# Mutating a nanobody against a bacterial transposase

The target is a bacterial transposase IS204/IS1001/IS1096/IS1165 DDE domain-containing protein.

Target sequence: MTGNGARWIDQCIEEYLPNCARCVDSFHVVGWANEALDSLRKEAWRDAHQELKELKRTVKRKRGRSSLKDKDSITVHKAEIKASEIKHSAYALGKAPEHLTNKQETQLAEIAVSNKRLYRGYLLKEQLRLILHMDDTDEAKEELGKFFWRATHSRINEFKELGHKIRRHEEHILNTIRLKMSNARIESINNKIKLIIRRAFGFRNVDSMIDMIMLVCSNIKVPLPNRPIGEPAT

Starting nanobody, numbered sequentially along its chain: QVQLVESGGGLVQAEGSLRLSCLVSGDTLRLPLMGWYRQAPGKQREFVARILGRTTIEYADSVRGRFTISKDNSKKTLYLQMGSLQPEDTAVYYCRLDDFDDYWGQGTQVTVSS

Here is the predicted structure of the unmutated complex.
Amino acid sequence: MTGNGARWIDQCIEEYLPNCARCVDSFHVVGWANEALDSLRKEAWRDAHQELKELKRTVKRKRGRSSLKDKDSITVHKAEIKASEIKHSAYALGKAPEHLTNKQETQLAEIAVSNKRLYRGYLLKEQLRLILHMDDTDEAKEELGKFFWRATHSRINEFKELGHKIRRHEEHILNTIRLKMSNARIESINNKIKLIIRRAFGFRNVDSMIDMIMLVCSNIKVPLPNRPIGEPAT
Amino acid sequence: QVQLVESGGGLVQAEGSLRLSCLVSGDTLRLPLMGWYRQAPGKQREFVARILGRTTIEYADSVRGRFTISKDNSKKTLYLQMGSLQPEDTAVYYCRLDDFDDYWGQGTQVTVSS
Repeated sequence: MTGNGARWIDQCIEEYLPNCARCVDSFHVVGWANEALDSLRKEAWRDAHQELKELKRTVKRKRGRSSLKDKDSITVHKAEIKASEIKHSAYALGKAPEHLTNKQETQLAEIAVSNKRLYRGYLLKEQLRLILHMDDTDEAKEELGKFFWRATHSRINEFKELGHKIRRHEEHILNTIRLKMSNARIESINNKIKLIIRRAFGFRNVDSMIDMIMLVCSNIKVPLPNRPIGEPAT
Repeated sequence: QVQLVESGGGLVQAEGSLRLSCLVSGDTLRLPLMGWYRQAPGKQREFVARILGRTTIEYADSVRGRFTISKDNSKKTLYLQMGSLQPEDTAVYYCRLDDFDDYWGQGTQVTVSS
């Protein structure tokens, strides 16, 4: 029991976990891009806020506490607007261009003029999102190469890190595109596993539960990263 | 590689009109900031108009009400309709596309005679 059962479990884990992990991990790519963009927005907001603080200190030393010249007041007000635009841009930055409201499009245009780093981060995130929806893996590989170059030459640390992460996972990402794995297919597999666990709530034998999971998983055919698209799984 | 080709410049009398075109070719990112700039002899290049998306447009104060920026996504063309032209509008007009990189056209000469 122990030797035969342990070997059988190990063989199953090695066969399914590498393939499943590669497919499941690919869904995190959108999350990585969104995290990088939100980190960039927070950095831009901190920088704008610090600039505002320094500006107010300089103006206060120059004029005292009781009044500001019209020029200094306008300059402080513009810096306040800039910081507020960055702070409140999170929803606009989270949307694809076709889903922006007119107000959100205006917010993004203000970012494009006032903070080119944040604007370019948005464009890079959108490029990556579109690559994941491509139908042709050769085109997707070419576009990922362009993305990697842009991200690593962006002078934006969050996107340099994202670019390297994308490159490390390139084969897995391309396999996800090649398989055209949808959230619905992943959700279907998860629901089947949940059903097995719920029906197995009285299981006192680990081998019986593993057998049921193996039966459900044995009908899942996922091309390996090193196989051309269209080859049957063996 | 993005290329911008301006056309539609020329000589026109004061109070006349011209329509500039900018044909965009190459692989651009979505939602670029596009615009027109101009440079008169002996002056710095100055902003004229820009557009982002469907409806977000900005004009320089010197051209507001006289110039209209628009684009046709199906033709990949940016336009500048220039009306009520004055000699002060004489310049080389440049198309700009700003996405990840900053792209400029070669420019088209507009000359307004009095």

All structures and binding outcomes here come from computational prediction, not from experiment.

## Charged residues in the loops

What happens with D to G at position 27 and D to P at position 102? The pair is predicted to weaken binding greatly, leaving no reliable pose. In the baseline, here the starting nanobody, CDR1's D27 forms a salt bridge with target K146 despite the like charge of target E143 nearby, while CDR3's D102 only grazes target R120. Glycine loosens a backbone and proline restricts it, so either could be responsible.

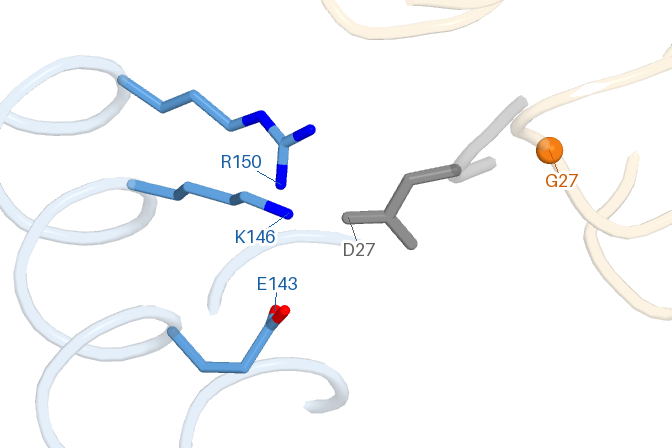
D to G at position 27, laid onto the baseline pose near target E143, K146 and R150, with the old side chain gray, the new one orange and target residues blue. Dashes in these pictures mark polar contacts in a single prediction; some don't hold up in repeat predictions, and the text doesn't count them.

How does R to F at position 50 fare? The modelled interface deteriorates sharply. The binder's R50, in CDR2, rests against target V113. Phenylalanine might seem a natural partner for valine, yet no dependable pose emerges; perhaps a rigid ring cannot fit where a flexible chain does.

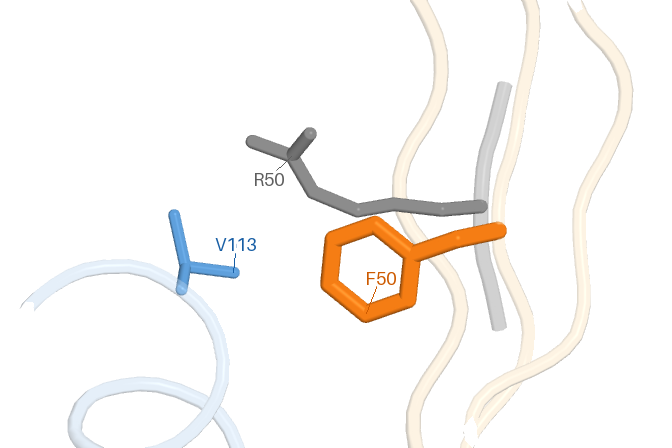
R to F at position 50, beside target V113.

What about R to L at position 30 with T to S at position 56? This variant is predicted to be tolerated, about level with the baseline, which stays. In CDR1, leucine keeps arginine's packing against target P97 and L130, shedding both a salt bridge to E98 and a like-charge approach to R129. In CDR2, serine keeps the backbone hydrogen bond to target E105 but loses threonine's side-chain bond and its contact with A109. The binder's L52 and T55 gain contacts with target L108 and N102 respectively, so gains and losses may cancel.

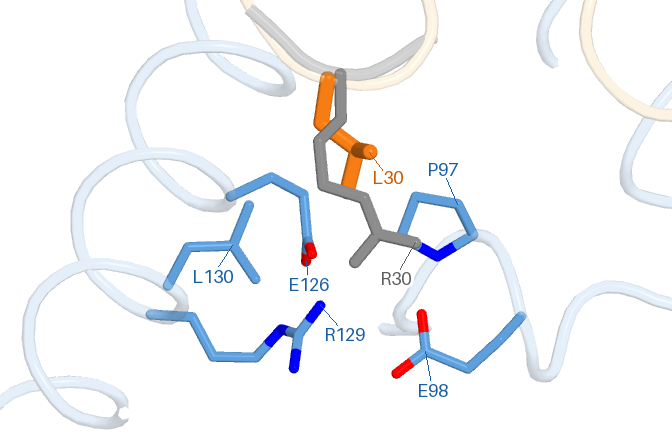
R to L at position 30, with target P97, E98, E126, R129 and L130.

And R to D at position 30 alone? It comes out behind in the prediction. Aspartate makes no lasting target contact, and the binder's L29 slips off target Q127 and R150. Since leucine preserves the packing on target P97 and L130, position 30 probably needs nonpolar reach more than positive charge.

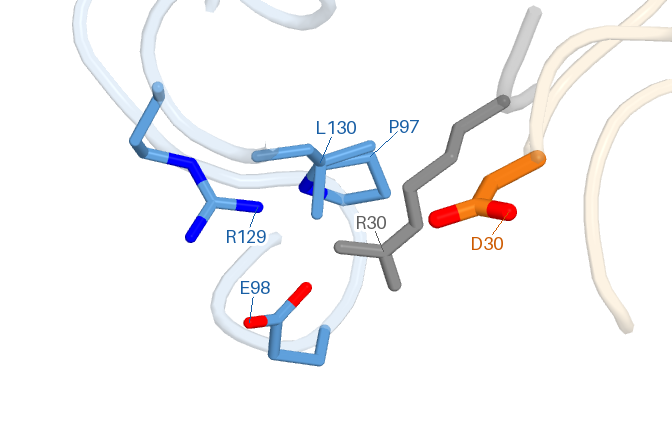
R to D at position 30, with target P97, E98, R129 and L130.

What follows from L to D at position 29 plus R to Y at position 50? Together they are predicted to be severely damaging, and the nanobody cannot be placed with confidence. Its L29, in CDR1, normally lies against target L123, Q127 and R150, where aspartate could be costly to bury. But a ring at position 50, beside target V113, has already fared badly alone, so the aspartate's share is unknown.

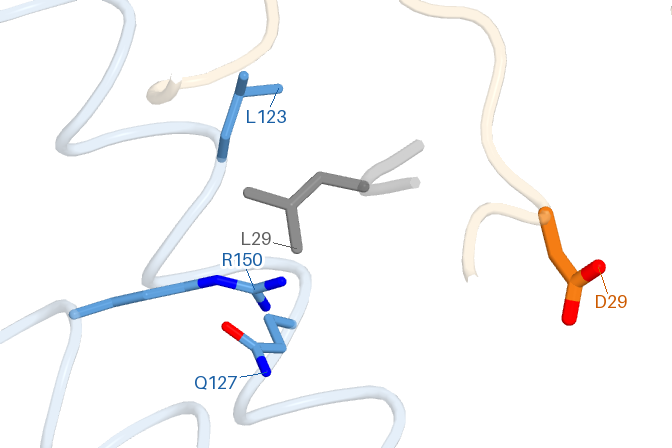
L to D at position 29, laid onto the baseline pose near target L123, Q127 and R150.

Where does R to Y at position 54 lead? It falls far behind in the prediction, with no trustworthy pose. CDR2's R54 hydrogen-bonds to target N102 and holds target E105 through both a backbone hydrogen bond and a salt bridge. Tyrosine can donate a hydrogen bond but offers no positive charge, a likely reason for the loss.

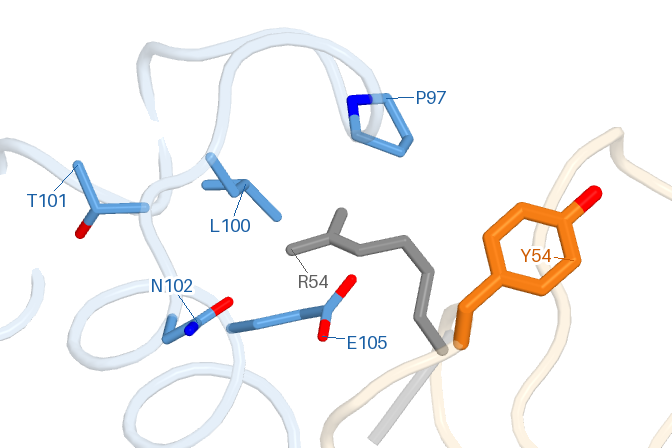
R to Y at position 54, with target P97, L100, T101, N102 and E105.

## CDR3 and the target's R120

What does D to G at position 98 do? Predicted binding weakens drastically, and the pose becomes uncertain. The binder's D98 forms salt bridges with target K116 and R120. Glycine removes the acid that complements this basic patch and may also make the loop too flexible.

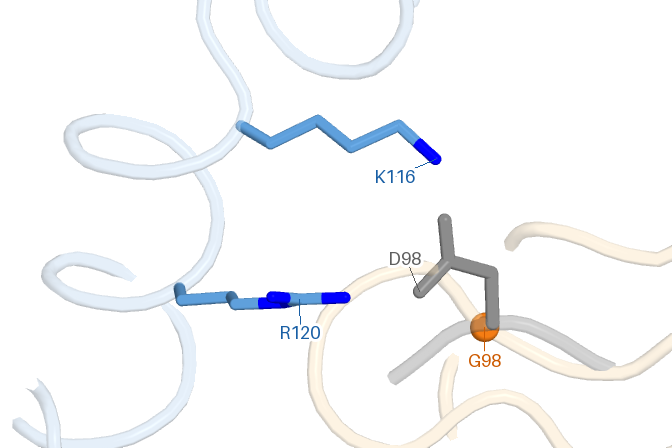
D to G at position 98, laid onto the baseline pose near target K116 and R120.

Next door, how does D to L at position 99 turn out? The modelled interface deteriorates greatly, although this residue's backbone hydrogen bond to target R120 survives. The losses lie in CDR1: binder D27, L29 and R30 let go of target K146, R150 and P97 respectively. Binder F100 does gain target L123. The effect seems indirect, and the local contacts do not explain its size.

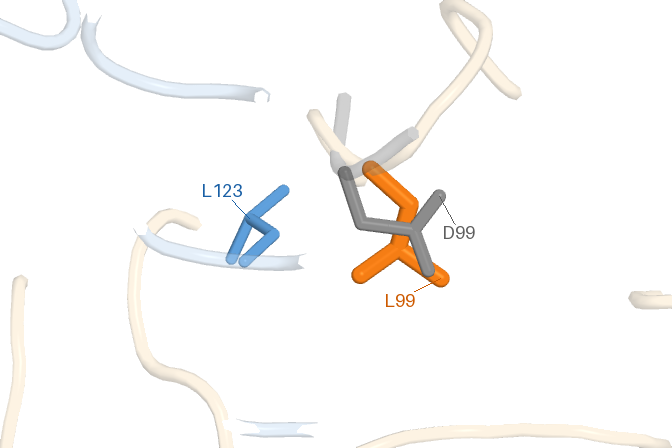
D to L at position 99, near target L123.

What is the effect of F to D at position 100? It is predicted to be highly damaging, with no credible placement of the nanobody. The binder's F100 hydrogen-bonds through its backbone to target R120 and sets its ring against L124, R150 and S154. Even with arginines nearby, this site appears to want nonpolar bulk, which aspartate lacks.

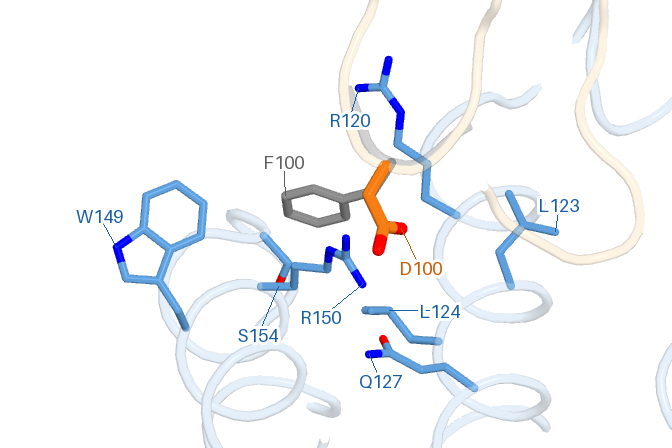
F to D at position 100, laid onto the baseline pose among target R120, L123, L124, Q127, W149, R150 and S154.

## Shape and charge across the three loops

How does L to I at position 33 compare? It comes out far behind in the prediction, lacking a reliable pose. CDR1's L33 touches target A112. Isoleucine is just as large and hydrophobic but branches nearer the backbone, so shape may matter, though this contact hardly explains so large a drop.

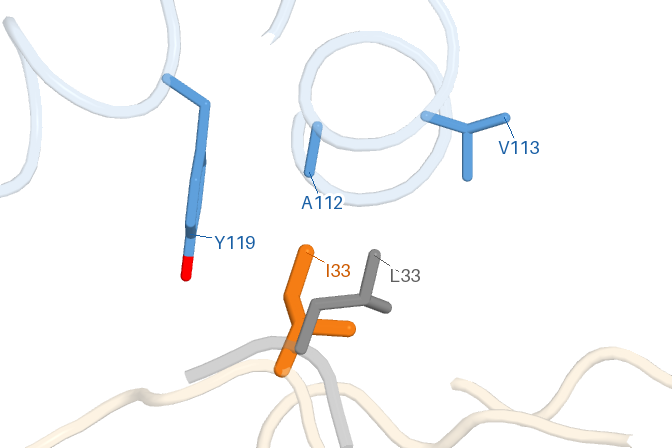
L to I at position 33, with target A112, V113 and Y119.

What comes of T to D at position 55 with F to A at position 100? The combination is predicted to weaken binding severely, and no convincing pose forms. CDR2's T55 hydrogen-bonds to target E105 through backbone and side chain; aspartate would set acid against acid. Alanine gives up the ring that meets target L124, R150 and S154. Either mutation could account for the result.

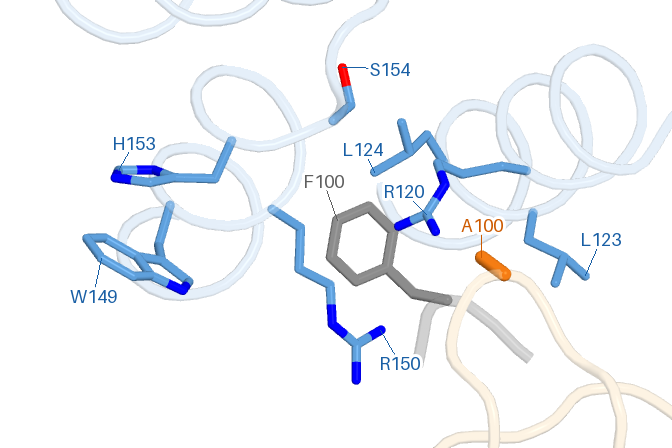
F to A at position 100, with target R120, L123, L124, W149, R150, H153 and S154.

Suppose D to K at position 98 accompanies D to N at position 102? The modelled interface deteriorates and the pose shifts. Neither new residue holds a steady contact, so position 98's salt bridges to target K116 and R120 vanish. Binder L29 trades target R150 for E126 and L130, and binder D27 leaves target K146. Losing the acid at 98 plausibly hurts again, but the contacts do not show why this variant suffers less than the glycine one.

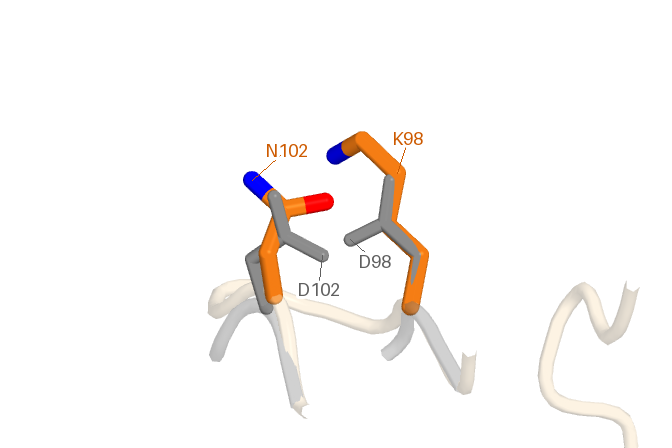
D to K at position 98 and D to N at position 102, with the old binder laid onto the new pose and no target residue close enough to draw.

What about R to P at position 54 with D to M at position 102? This variant is predicted to be very damaging, and its placement is unresolved. Proline has neither the charge nor the backbone NH that R54 can offer target E105. That fits the tyrosine result, although methionine, replacing a residue at the fringe of target R120, may contribute.

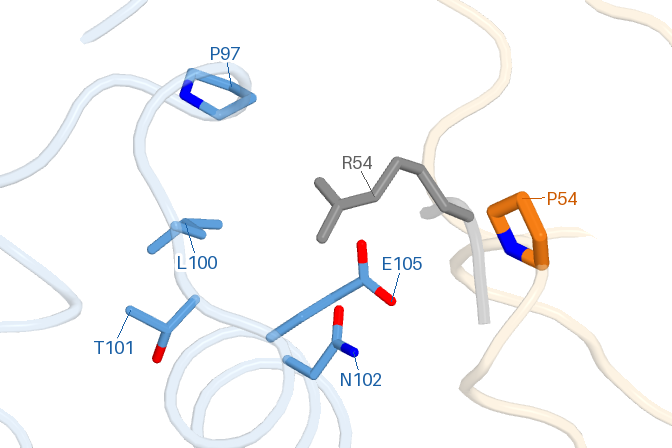
R to P at position 54, laid onto the baseline pose near target P97, L100, T101, N102 and E105.

## Side chains facing the target's helices

What happens with T to I at position 56? Binding is predicted to weaken sharply, with no dependable pose. The binder's T56 hydrogen-bonds to target E105 and leans on A109. Serine is tolerated in its paired variant without the side-chain bond, so isoleucine's extra bulk is a likelier cause than the missing hydroxyl.

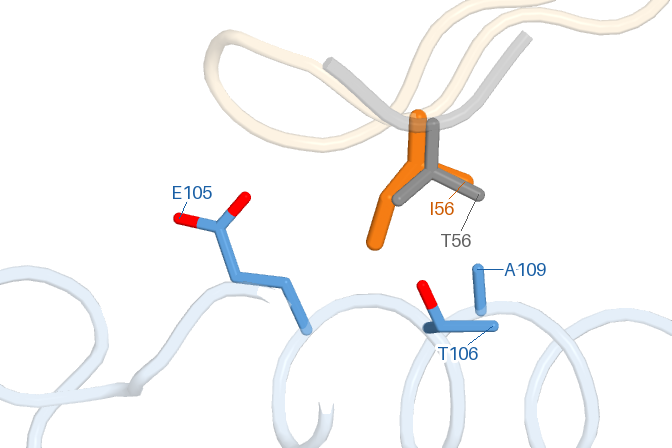
T to I at position 56, with target E105, T106 and A109.

How does T to V at position 56 fare with F to L at position 100? The pair is predicted to strengthen binding and becomes the baseline. Leucine keeps the backbone bond to target R120 and the packing on L124 and R150, exchanging S154 for L123 and Q127. Valine, about threonine's size, has no persistent contact, but binder T55 and I57 settle against target A109, and I57 also against V113. Meanwhile binder D27 loses target K146, and L29 loses target R150. Better nonpolar fit may outweigh these losses, but neither mutation can be credited alone.

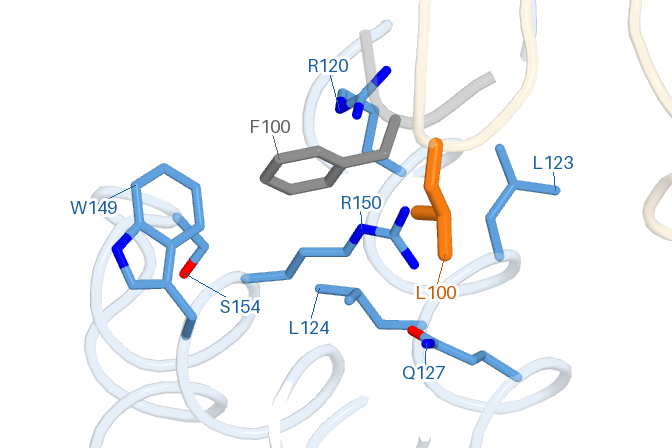
F to L at position 100, with target R120, L123, L124, Q127, W149, R150 and S154.

On that baseline, what does P to L at position 32 do? The modelled interface improves, and the mutation is kept. CDR1's proline only brushes target Y119, whereas leucine rests on target P97. The pose shifts: binder L29 moves from target L123 to L130, binder R30 leaves target P97 and R129 and hydrogen-bonds to L123's backbone, and binder D27 nears the like charge of target E139. A longer nonpolar side chain and a freer backbone probably help the loop reseat.

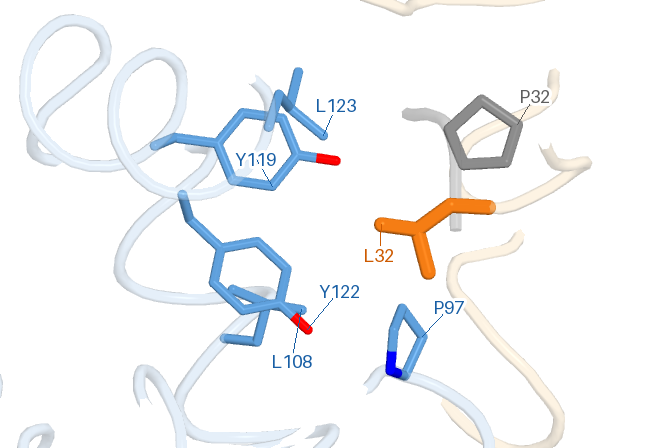
P to L at position 32, with target P97, L108, Y119, Y122 and L123.

## What this target wants

The best design combines P to L at position 32, T to V at position 56 and F to L at position 100. It comes out far ahead of the start in the prediction, with a confidently modelled interface.

Final sequence: QVQLVESGGGLVQAEGSLRLSCLVSGDTLRLLLMGWYRQAPGKQREFVARILGRTVIEYADSVRGRFTISKDNSKKTLYLQMGSLQPEDTAVYYCRLDDLDDYWGQGTQVTVSS

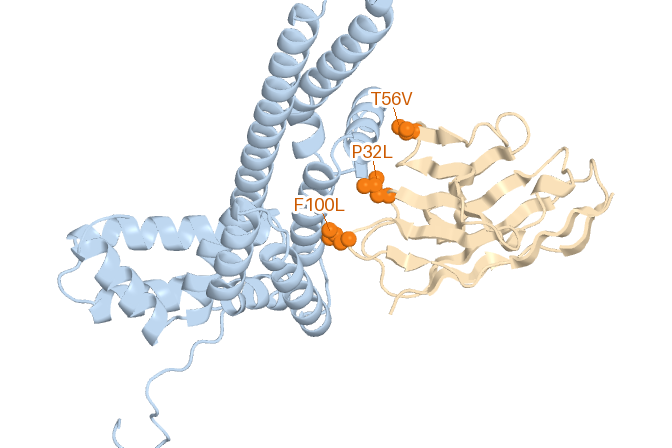
The whole final complex, with the target pale blue, the binder pale orange and the side chains that differ from the start as orange spheres.

The predictions favor nonpolar packing with a few polar anchors. In CDR1, leucines at 29, 32 and 33 cover target L130 and M134, P97, and Y119 respectively, while position 30 wants enough nonpolar length to reach target L130. In CDR2, R54 and T55 hold target E105 and N102, L52 meets target L108 and A109, and position 56 suits a small side chain, with valine now touching target E105 and A109. In CDR3, position 100 needs a sizeable hydrophobic residue against target L123, L124, Q127 and R150, with its backbone bonded to R120. Binder D101 adds a salt bridge to target R150.

The predictions disfavor aspartate at 30 or 100, aromatic rings at 50, isoleucine at 33 or 56, and replacing R54. They also argue for keeping D98 and D99, although those were tested only in the starting design and show no steady contact in the final pose.